# Mutating a minibinder against SdhE

The target is the FAD assembly factor SdhE from unclassified Gammaproteobacteria.

Target sequence: MNVLRINYNLISTGRNSFPMKDVDYRKIGWRARRGMWELDLLLVPYCKEVLMSLPRSAQETFSRLLEEEDADLLSWFSRESSPDDEDFEAMIVAILDWKRKSVHQA

Starting minibinder sequence: QAFDDAFDTEEDIRRAKSSARRIAERIRRLIRESPDELDPEELREYRRKLDKLLRIAGSPNASARVIAAIVALLFELLADIFEALRRRRQ

This is the structural model for those sequences.
Amino acid sequence: MNVLRINYNLISTGRNSFPMKDVDYRKIGWRARRGMWELDLLLVPYCKEVLMSLPRSAQETFSRLLEEEDADLLSWFSRESSPDDEDFEAMIVAILDWKRKSVHQA
Amino acid sequence: QAFDDAFDTEEDIRRAKSSARRIAERIRRLIRESPDELDPEELREYRRKLDKLLRIAGSPNASARVIAAIVALLFELLADIFEALRRRRQ
């Protein structure tokens, strides 16, 4: 499937604009925002800029990752430890690689 | 846009500075506790990067956006050190 999006929002809502297009910090911030800047700087931008272009299985992995404790996430993202879940490990690496490229543009 | 909005309060600046201090202290402790476990050339580079990032973050004119970038780079440095330790301990 190319870059065309499936527009399922037209099916579910006939009254309102598409919340996903007007994704502001409010919607993404409630889920990805942890209140710890180390994590917020990794998770929130990835969610906004990458998540929607990922396969559904990777989107589901990201959602499950957000349910883990902040201490575990910090240990994994700092590479102090690795998660047992291979999907989490791949997601952690992908997020770090993406962030590294973004930071070096500055 | 949402990223800019998140960094426009005094509280956000304070949180960003607190995060930078916490990560830097963790890096210093890791280096102090593992001096013989790291390649000396890499260790010199880690110290140089840490000093540079802290100098920028300590500037009285550093914006919240600059401090946030420094936090991200400090976290990347911490990860680099842990990966280096993992390679040494194989």
């Amino acid at each position: 499937m190319n870059v065309l999006r499936i527009n399922y929002n037209l099916i579910s809502t006939g009254r309102n604009s598409f919340p996903m297009k007007d994704v502001d910090y409010r919607k993404i911030g409630w889920r990805a925002r942890r209140g710890m800047w180390e994590l917020d700087l990794l998770l929130v931008p990835y969610c906004k800029e990458v998540l929607m272009s990922l396969p559904r299985s990777a989107q589901e992995t990201f959602s499950r990752l957000l349910e883990e404790e902040d201490a575990d996430l910090l240990s994994w993202f700092s590479r102090e430890s690795s998660p047992d879940d291979e999907d989490f490990e791949a997601m952690i690496v992908a997020i770090l690689d993406w962030k590294r490229k973004s930071v070096h543009q500055a | 846009q949402a990223f800019d909005d998140a960094f426009d309060t005094e509280e956000d600046i304070r949180r960003a500075k607190s995060s930078a201090r916490r990560i830097a202290e963790r890096i210093r402790r890791l280096i102090r506790e593992s001096p013989d476990e790291l390649d000396p050339e890499e260790l010199r580079e880690y110290r140089r990067k840490l000093d540079k990032l802290l100098r920028i973050a300590g500037s009285p004119n550093a914006s919240a956006r600059v401090i946030a970038a420094i936090v991200a780079l400090l976290f990347e440095l911490l990860a680099d050190i842990f990966e280096a330790l993992r390679r040494r301990r194989q």

All structures and binding outcomes here are computed predictions, not measurements.

## Ala79 to Thr

Problem: Determine whether the binder's Ala79 to Thr mutant retains, exceeds, or falls short of the predicted binding of the starting design, the first baseline.

Solution: It is predicted to exceed it and becomes the baseline. In binder helix 4, Ala79 rests against target Arg79, while threonine also reaches target Ser78. Its larger, branched side chain may fill the space better, though the pose shifts too: binder Glu76 gains target His104, and binder Phe75 loses target Leu74.

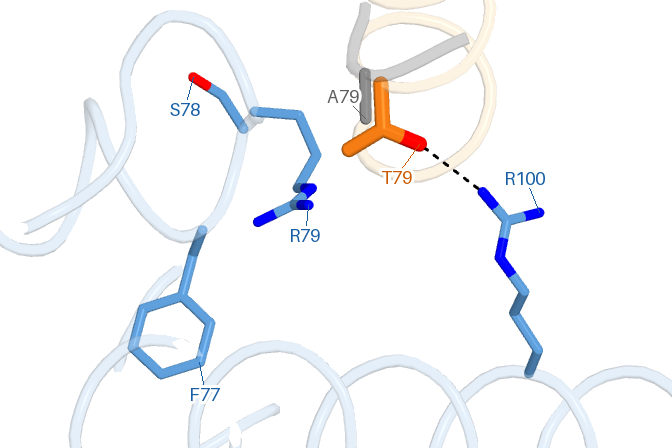
Ala79 to Thr, with the old side chain gray, the new one orange, and target Phe77, Ser78, Arg79 and Arg100 blue. Throughout, dashed lines are the polar contacts of just the one model drawn; the text follows the consensus of the predictions, so the two can differ.

## Gln1 to Lys, Phe3 to Met

Problem: Is the mutant with Gln1 to Lys and Phe3 to Met predicted to bind the target less well than the baseline?

Solution: No, comparable binding is expected, and the baseline stays. Neither residue at the binder's first position holds a target contact. In helix 1, methionine gives up Phe3's contact with target Val44 and the pose moves, suggesting that this contact is dispensable.

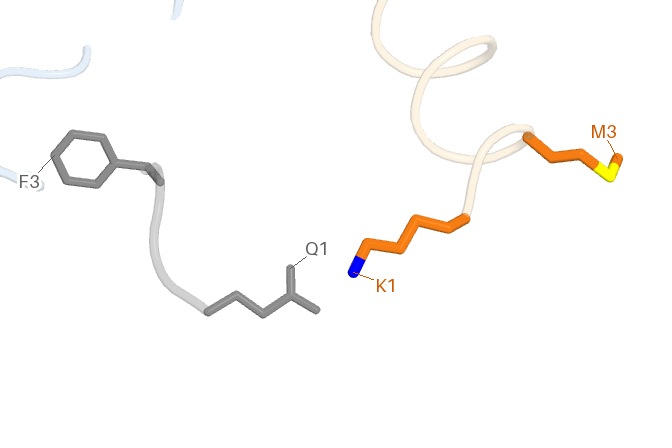
Gln1 to Lys and Phe3 to Met, with the old binder laid onto the new pose and no target residue close enough to draw.

## Phe3 to Asp, Leu78 to His

Problem: Would Phe3 to Asp with Leu78 to His hurt how this binder sticks to the target?

Solution: Yes, it is predicted to hurt badly. In the baseline, Phe3 touches target Val44 and Leu78, in helix 4, touches target Ser78. The mutant cannot be placed reliably. Making two hydrophobic side chains polar may spoil the packing, but their effects cannot be separated.

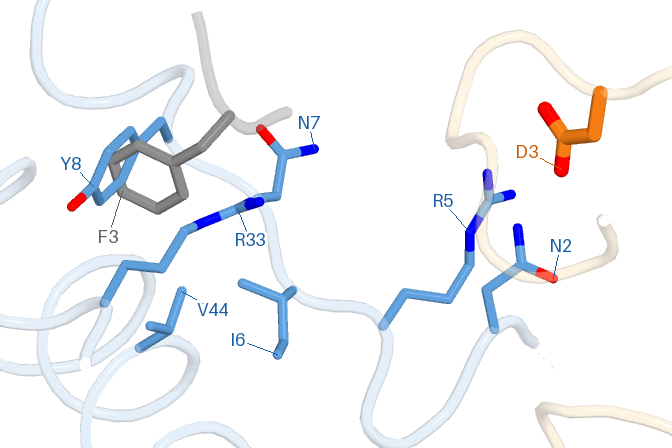
Phe3 to Asp laid onto the baseline pose, near target residues including Arg5, Arg33 and Val44.

## Phe7 to Gly, Arg26 to Ile

Problem: How would predicted binding shift if the binder took on Phe7 to Gly and Arg26 to Ile?

Solution: It is predicted to weaken sharply, leaving no dependable pose. The baseline's loop residue Phe7 lies against target Trp37 and Leu41, and its Arg26, in helix 2, forms a salt bridge with target Glu80. Glycine removes the ring and isoleucine the charge, so either could be responsible.

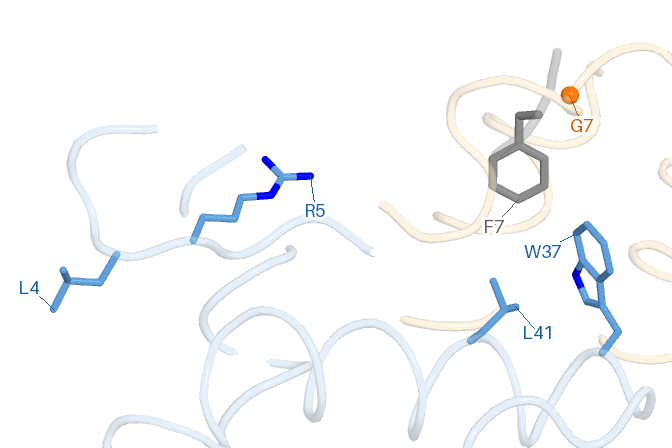
Phe7 to Gly, with target Leu4, Arg5, Trp37 and Leu41.

## Asp12 to Glu, Ser19 to Ala

Problem: Rate Asp12 to Glu with Ser19 to Ala: helps, hurts, or neutral?

Solution: It helps, by prediction, and both helix 2 mutations join the baseline. Asp12 leans on target Trp37, whereas the longer glutamate hydrogen-bonds to it. Alanine trades Ser19's hydrogen bonds to target Glu38 and the Trp37 backbone for packing against Trp37. Together they may suit the indole, with its nonpolar face and single hydrogen-bond donor, despite contacts lost by binder Phe3, Phe7 and Arg15.

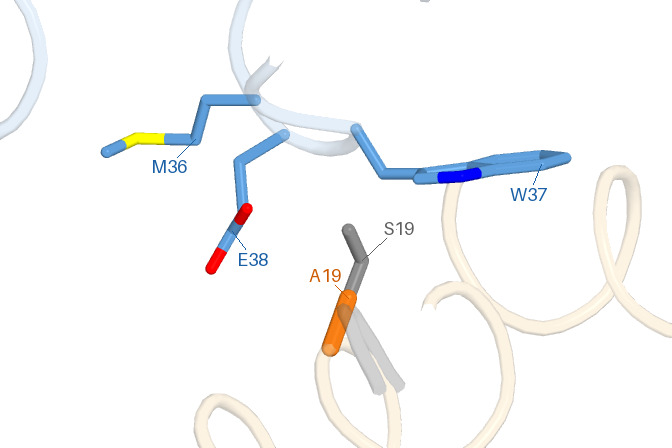
Ser19 to Ala, with target Met36, Trp37 and Glu38.

## Glu83 to Lys

Problem: Determine whether the Glu83 to Lys mutant retains, exceeds, or falls short of the baseline's predicted binding.

Solution: It is predicted to fall short. Glu83, in helix 4, lies against target Arg79 and forms a salt bridge with it. Lysine loses both interactions and brings a positive charge near target Arg100. Lost attraction and added repulsion probably explain the decline.

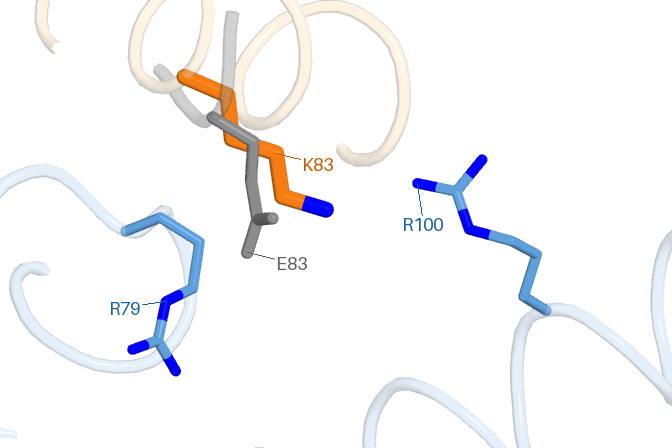
Glu83 to Lys, with target Arg79 and Arg100.

## Ala72 to Leu, Phe82 to Tyr

Problem: Is the mutant with Ala72 to Leu and Phe82 to Tyr expected to bind less well than the baseline?

Solution: Yes, it is predicted to bind much less well. In helix 4, Ala72 only grazes target Leu41, Lys99 and Val103, while leucine presses on the first two. Tyrosine keeps Phe82's contacts with target Ser78, Arg79 and Glu80. Binder Glu83 stops packing against target Arg79, but the contacts do not explain so large a drop.

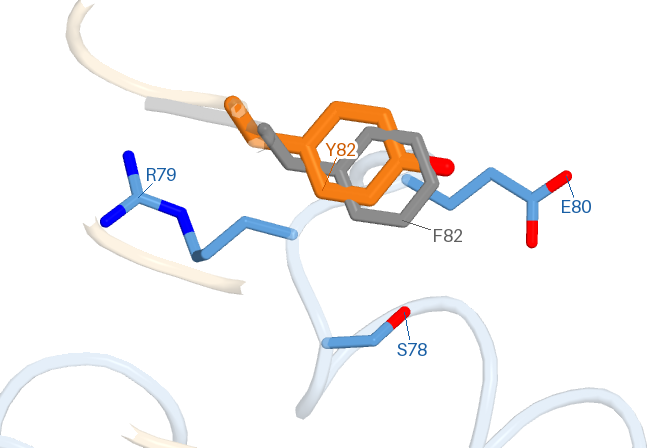
Phe82 to Tyr, with target Ser78, Arg79 and Glu80.

## Val71 to Trp, Phe75 to Gln

Problem: Would Val71 to Trp with Phe75 to Gln hurt the binder's hold on the target?

Solution: Yes, it is predicted to hurt greatly, and no trustworthy pose emerges. In the baseline's helix 4, Val71 meets target Leu41, and Phe75 nestles among target Glu38, Leu42, Phe77 and Ser78. Tryptophan may crowd this largely hydrophobic patch, and polar glutamine may fill it poorly.

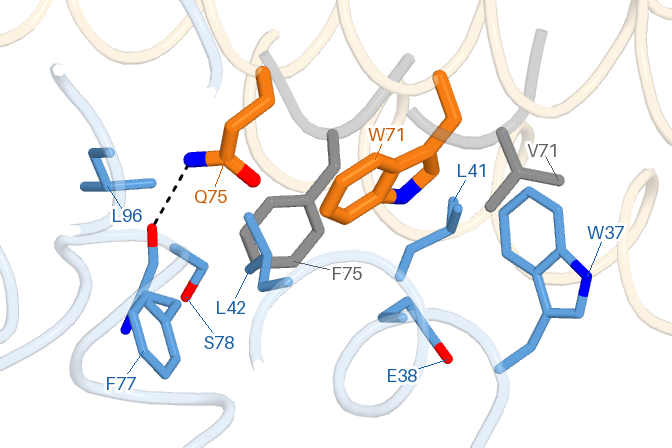
Val71 to Trp and Phe75 to Gln, with target residues including Glu38, Leu41, Leu42 and Phe77.

## Lys52 to Asp, Ile67 to Leu

Problem: How would predicted binding shift with Lys52 to Asp and Ile67 to Leu?

Solution: It is expected to strengthen, and this mutant becomes the baseline. Position 52, in helix 3, has no lasting target contact before or after. In helix 4, Ile67 has none either, and leucine just brushes target Trp37. So small a change leaves the gain unexplained.

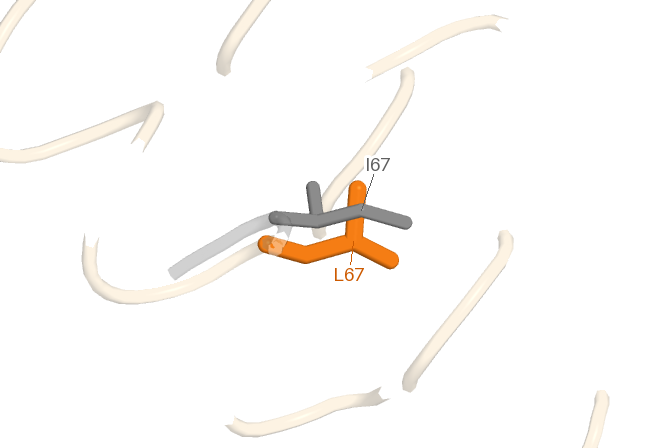
Ile67 to Leu, with no target residue close enough to draw.

## Ala68 to Gln, Glu83 to Asp

Problem: Rate Ala68 to Gln with Glu83 to Asp: helps, hurts, or neutral?

Solution: Neutral, as modelled, so neither is kept. Ala68, in helix 4, touches target Trp37 and Leu41, and glutamine retains only Trp37. Aspartate preserves Glu83's packing and salt bridge with target Arg79, suggesting that charge matters more than length there.

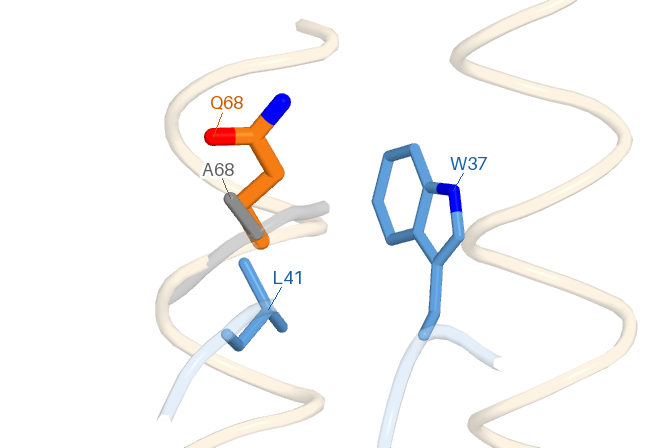
Ala68 to Gln, with target Trp37 and Leu41.

## Arg22 to His, Ala68 to Met

Problem: Is the mutant with Arg22 to His and Ala68 to Met predicted to be a weaker or stronger partner for the target?

Solution: Much weaker, the prediction says. Arg22, in helix 2, forms a salt bridge with target Glu38, which the shorter, mostly neutral histidine scarcely reaches. Methionine keeps Ala68's contact with target Leu41 but loses target Trp37, as does binder Ala16. Either the missing bridge or the altered packing could be the cause.

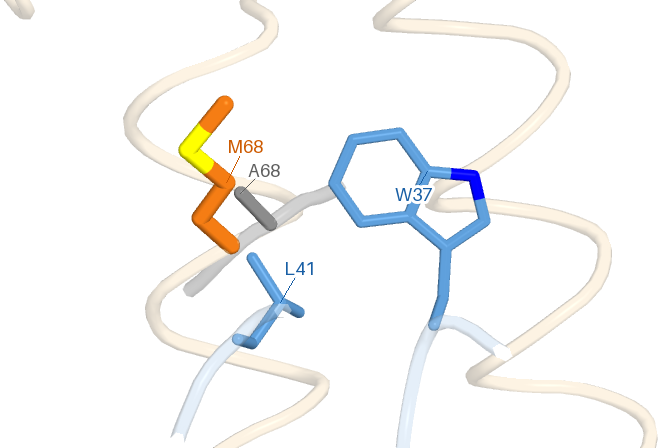
Ala68 to Met, with target Trp37 and Leu41.

## Ala69 to Arg, Phe82 to Tyr

Problem: Determine whether Ala69 to Arg with Phe82 to Tyr retains, exceeds, or falls short of the baseline's predicted binding.

Solution: It is predicted to exceed it, and both mutations are carried forward. Ala69, in helix 4, holds no target contact, but the long arginine lies against target Val103 and hydrogen-bonds to its backbone. Tyrosine keeps Phe82's partners, and binder Phe75 regains target Leu74. The arginine's reach is a plausible reason, though no mutant isolates it.

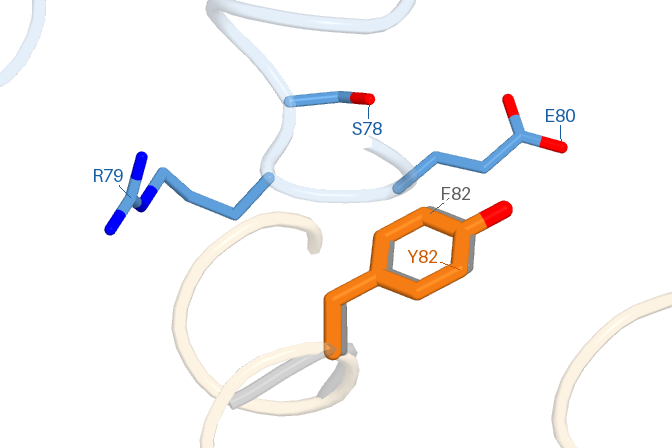
Phe82 to Tyr beside target Ser78, Arg79 and Glu80.

## Ala64 to Leu, Ala72 to Leu

Problem: Is the mutant with Ala64 to Leu and Ala72 to Leu expected to bind less well than the baseline?

Solution: No, similar binding is predicted, and the baseline stands. Glancing contacts in helix 4 become fuller ones, Leu64 with target Trp37 and Leu72 with target Leu41, Lys99 and Val103, while binder Phe3 loses target Trp37. Leu72 is tolerated here, so its bulk alone is unlikely to explain the earlier drop.

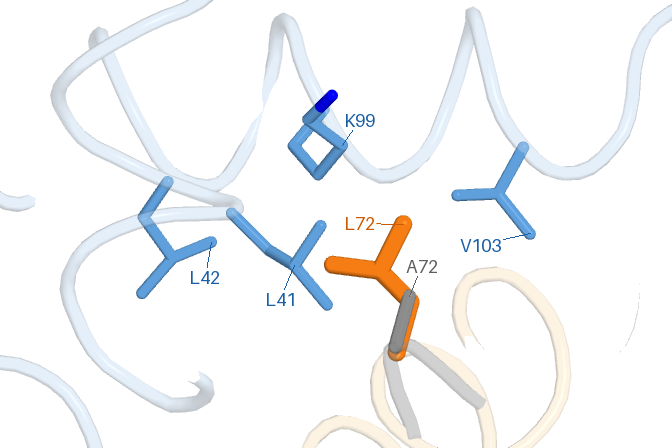
Ala72 to Leu, with target Leu41, Leu42, Lys99 and Val103.

## Ile23 to Met, Arg26 to Leu

Problem: Would Ile23 to Met with Arg26 to Leu hurt how the binder sticks?

Solution: Yes, a large loss is predicted. In helix 2, methionine rests on target Glu38 just as Ile23 does. Leucine forfeits Arg26's salt bridge with target Glu80 and merely skims target Leu74, making the lost charge pair the likelier cause.

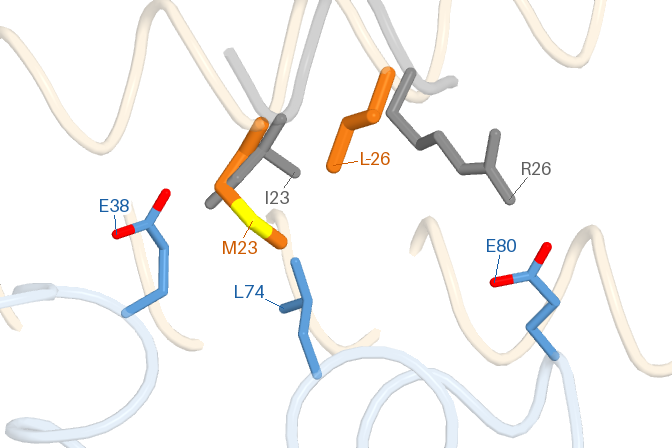
Ile23 to Met and Arg26 to Leu, with target Glu38, Leu74 and Glu80.

## Arg22 to Leu, Asp80 to Glu

Problem: How would predicted binding shift if the binder took on Arg22 to Leu and Asp80 to Glu?

Solution: It is expected to weaken severely, and the mutant's pose is uncertain. In the baseline, salt bridges join Arg22 to target Glu38 and Asp80, in helix 4, to target Arg100. Glutamate preserves a charge whereas leucine removes one, which points tentatively to position 22.

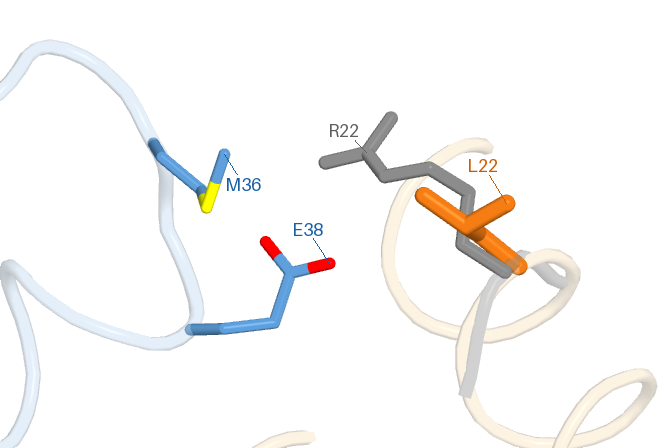
Arg22 to Leu laid onto the baseline pose, with target Met36 and Glu38.

## Leu73 to Ser, Tyr82 to Phe

Problem: Rate Leu73 to Ser with Tyr82 to Phe: helps, hurts, or neutral?

Solution: It hurts, as computed. In helix 4, the small, polar serine loses Leu73's contact with target Val103, and binder Arg69 lets go of that residue too. Phenylalanine keeps Tyr82's contacts, so the loss around target Val103 seems the better explanation.

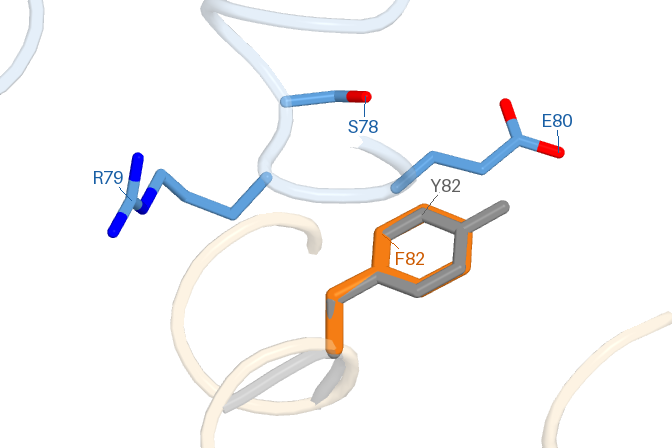
Tyr82 to Phe, with target Ser78, Arg79 and Glu80.

## Arg26 to Asn, Glu76 to Trp

Problem: Is the mutant with Arg26 to Asn and Glu76 to Trp expected to be a weaker or stronger partner?

Solution: Far weaker, by prediction. Asparagine loses Arg26's bridge to target Glu80. Glu76, in helix 4, forms a salt bridge with target Arg100 and a hydrogen bond with target His104, whereas tryptophan offers only packing against target Leu96, Lys99 and Arg100. Binder Arg69 and Leu73 also stop packing against target Val103. The large ring apparently cannot offset these losses.

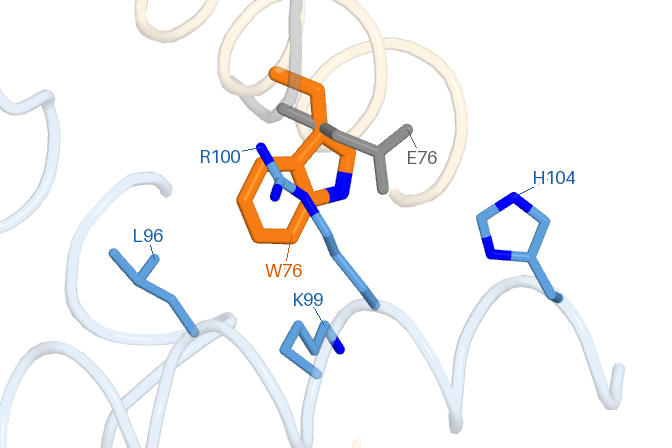
Glu76 to Trp, with target Leu96, Lys99, Arg100 and His104.

## Val71 to Trp, Glu83 to Trp

Problem: Determine whether Val71 to Trp with Glu83 to Trp retains, exceeds, or falls short of the baseline's predicted binding.

Solution: It is predicted to fall far short, without a reliable pose. The baseline's Val71 fits against target Trp37 and Leu41, where tryptophan may be too bulky. The second tryptophan removes the charge that pairs with target Arg79, so both mutations may contribute.

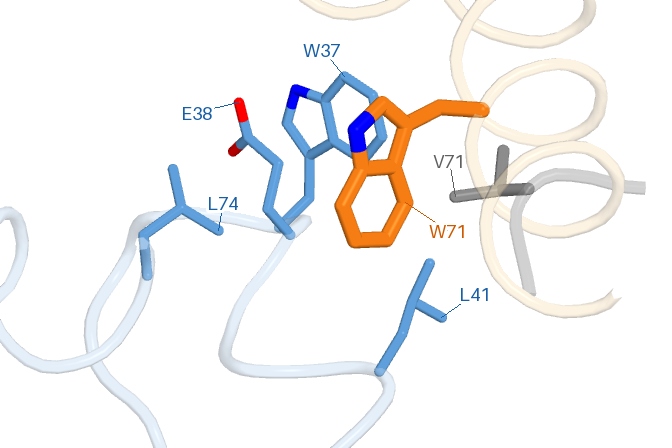
Val71 to Trp, with target Trp37, Glu38, Leu41 and Leu74.

## What SdhE wants from a binder

The best design carries Ala79 to Thr, Asp12 to Glu, Ser19 to Ala, Lys52 to Asp, Ile67 to Leu, Ala69 to Arg and Phe82 to Tyr. It is predicted to bind far better than the start, with a confidently modelled interface.

Final sequence: QAFDDAFDTEEEIRRAKSAARRIAERIRRLIRESPDELDPEELREYRRKLDDLLRIAGSPNASARVLARIVALLFELLTDIYEALRRRRQ

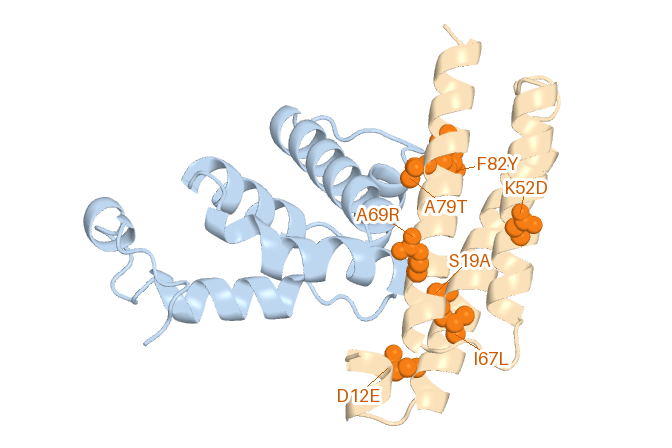
The final complex, with the target pale blue, the binder pale orange, and side chains that differ from the start as orange spheres.

The predictions favor complementary charges. In helix 2, binder Arg22 and Arg26 pair with target Glu38 and Glu80. In helix 4, binder Glu76 and Asp80 meet target Arg100, and either acid at binder position 83 meets target Arg79.

They also favor close packing. Binder Ala16, Ala19, Ala68 and Val71 surround target Trp37, with binder Glu12 adding a hydrogen bond. Binder Phe75 fills the patch at target Leu42, Leu74 and Phe77, and binder Arg69 and Leu73 cover target Val103. Against target Ser78 and Arg79, threonine is preferred to alanine at binder position 79, alongside an aromatic ring at 82.

The predictions argue against lysine at binder position 83. Less directly, because the evidence comes from paired mutations, they disfavor removing the binder's Arg22 or Arg26, placing tryptophan at 71 or 76, and stripping hydrophobic side chains from 7, 73, 75 or 78. Extra bulk at 64, 68 and 72 brings no predicted gain in the combinations tried.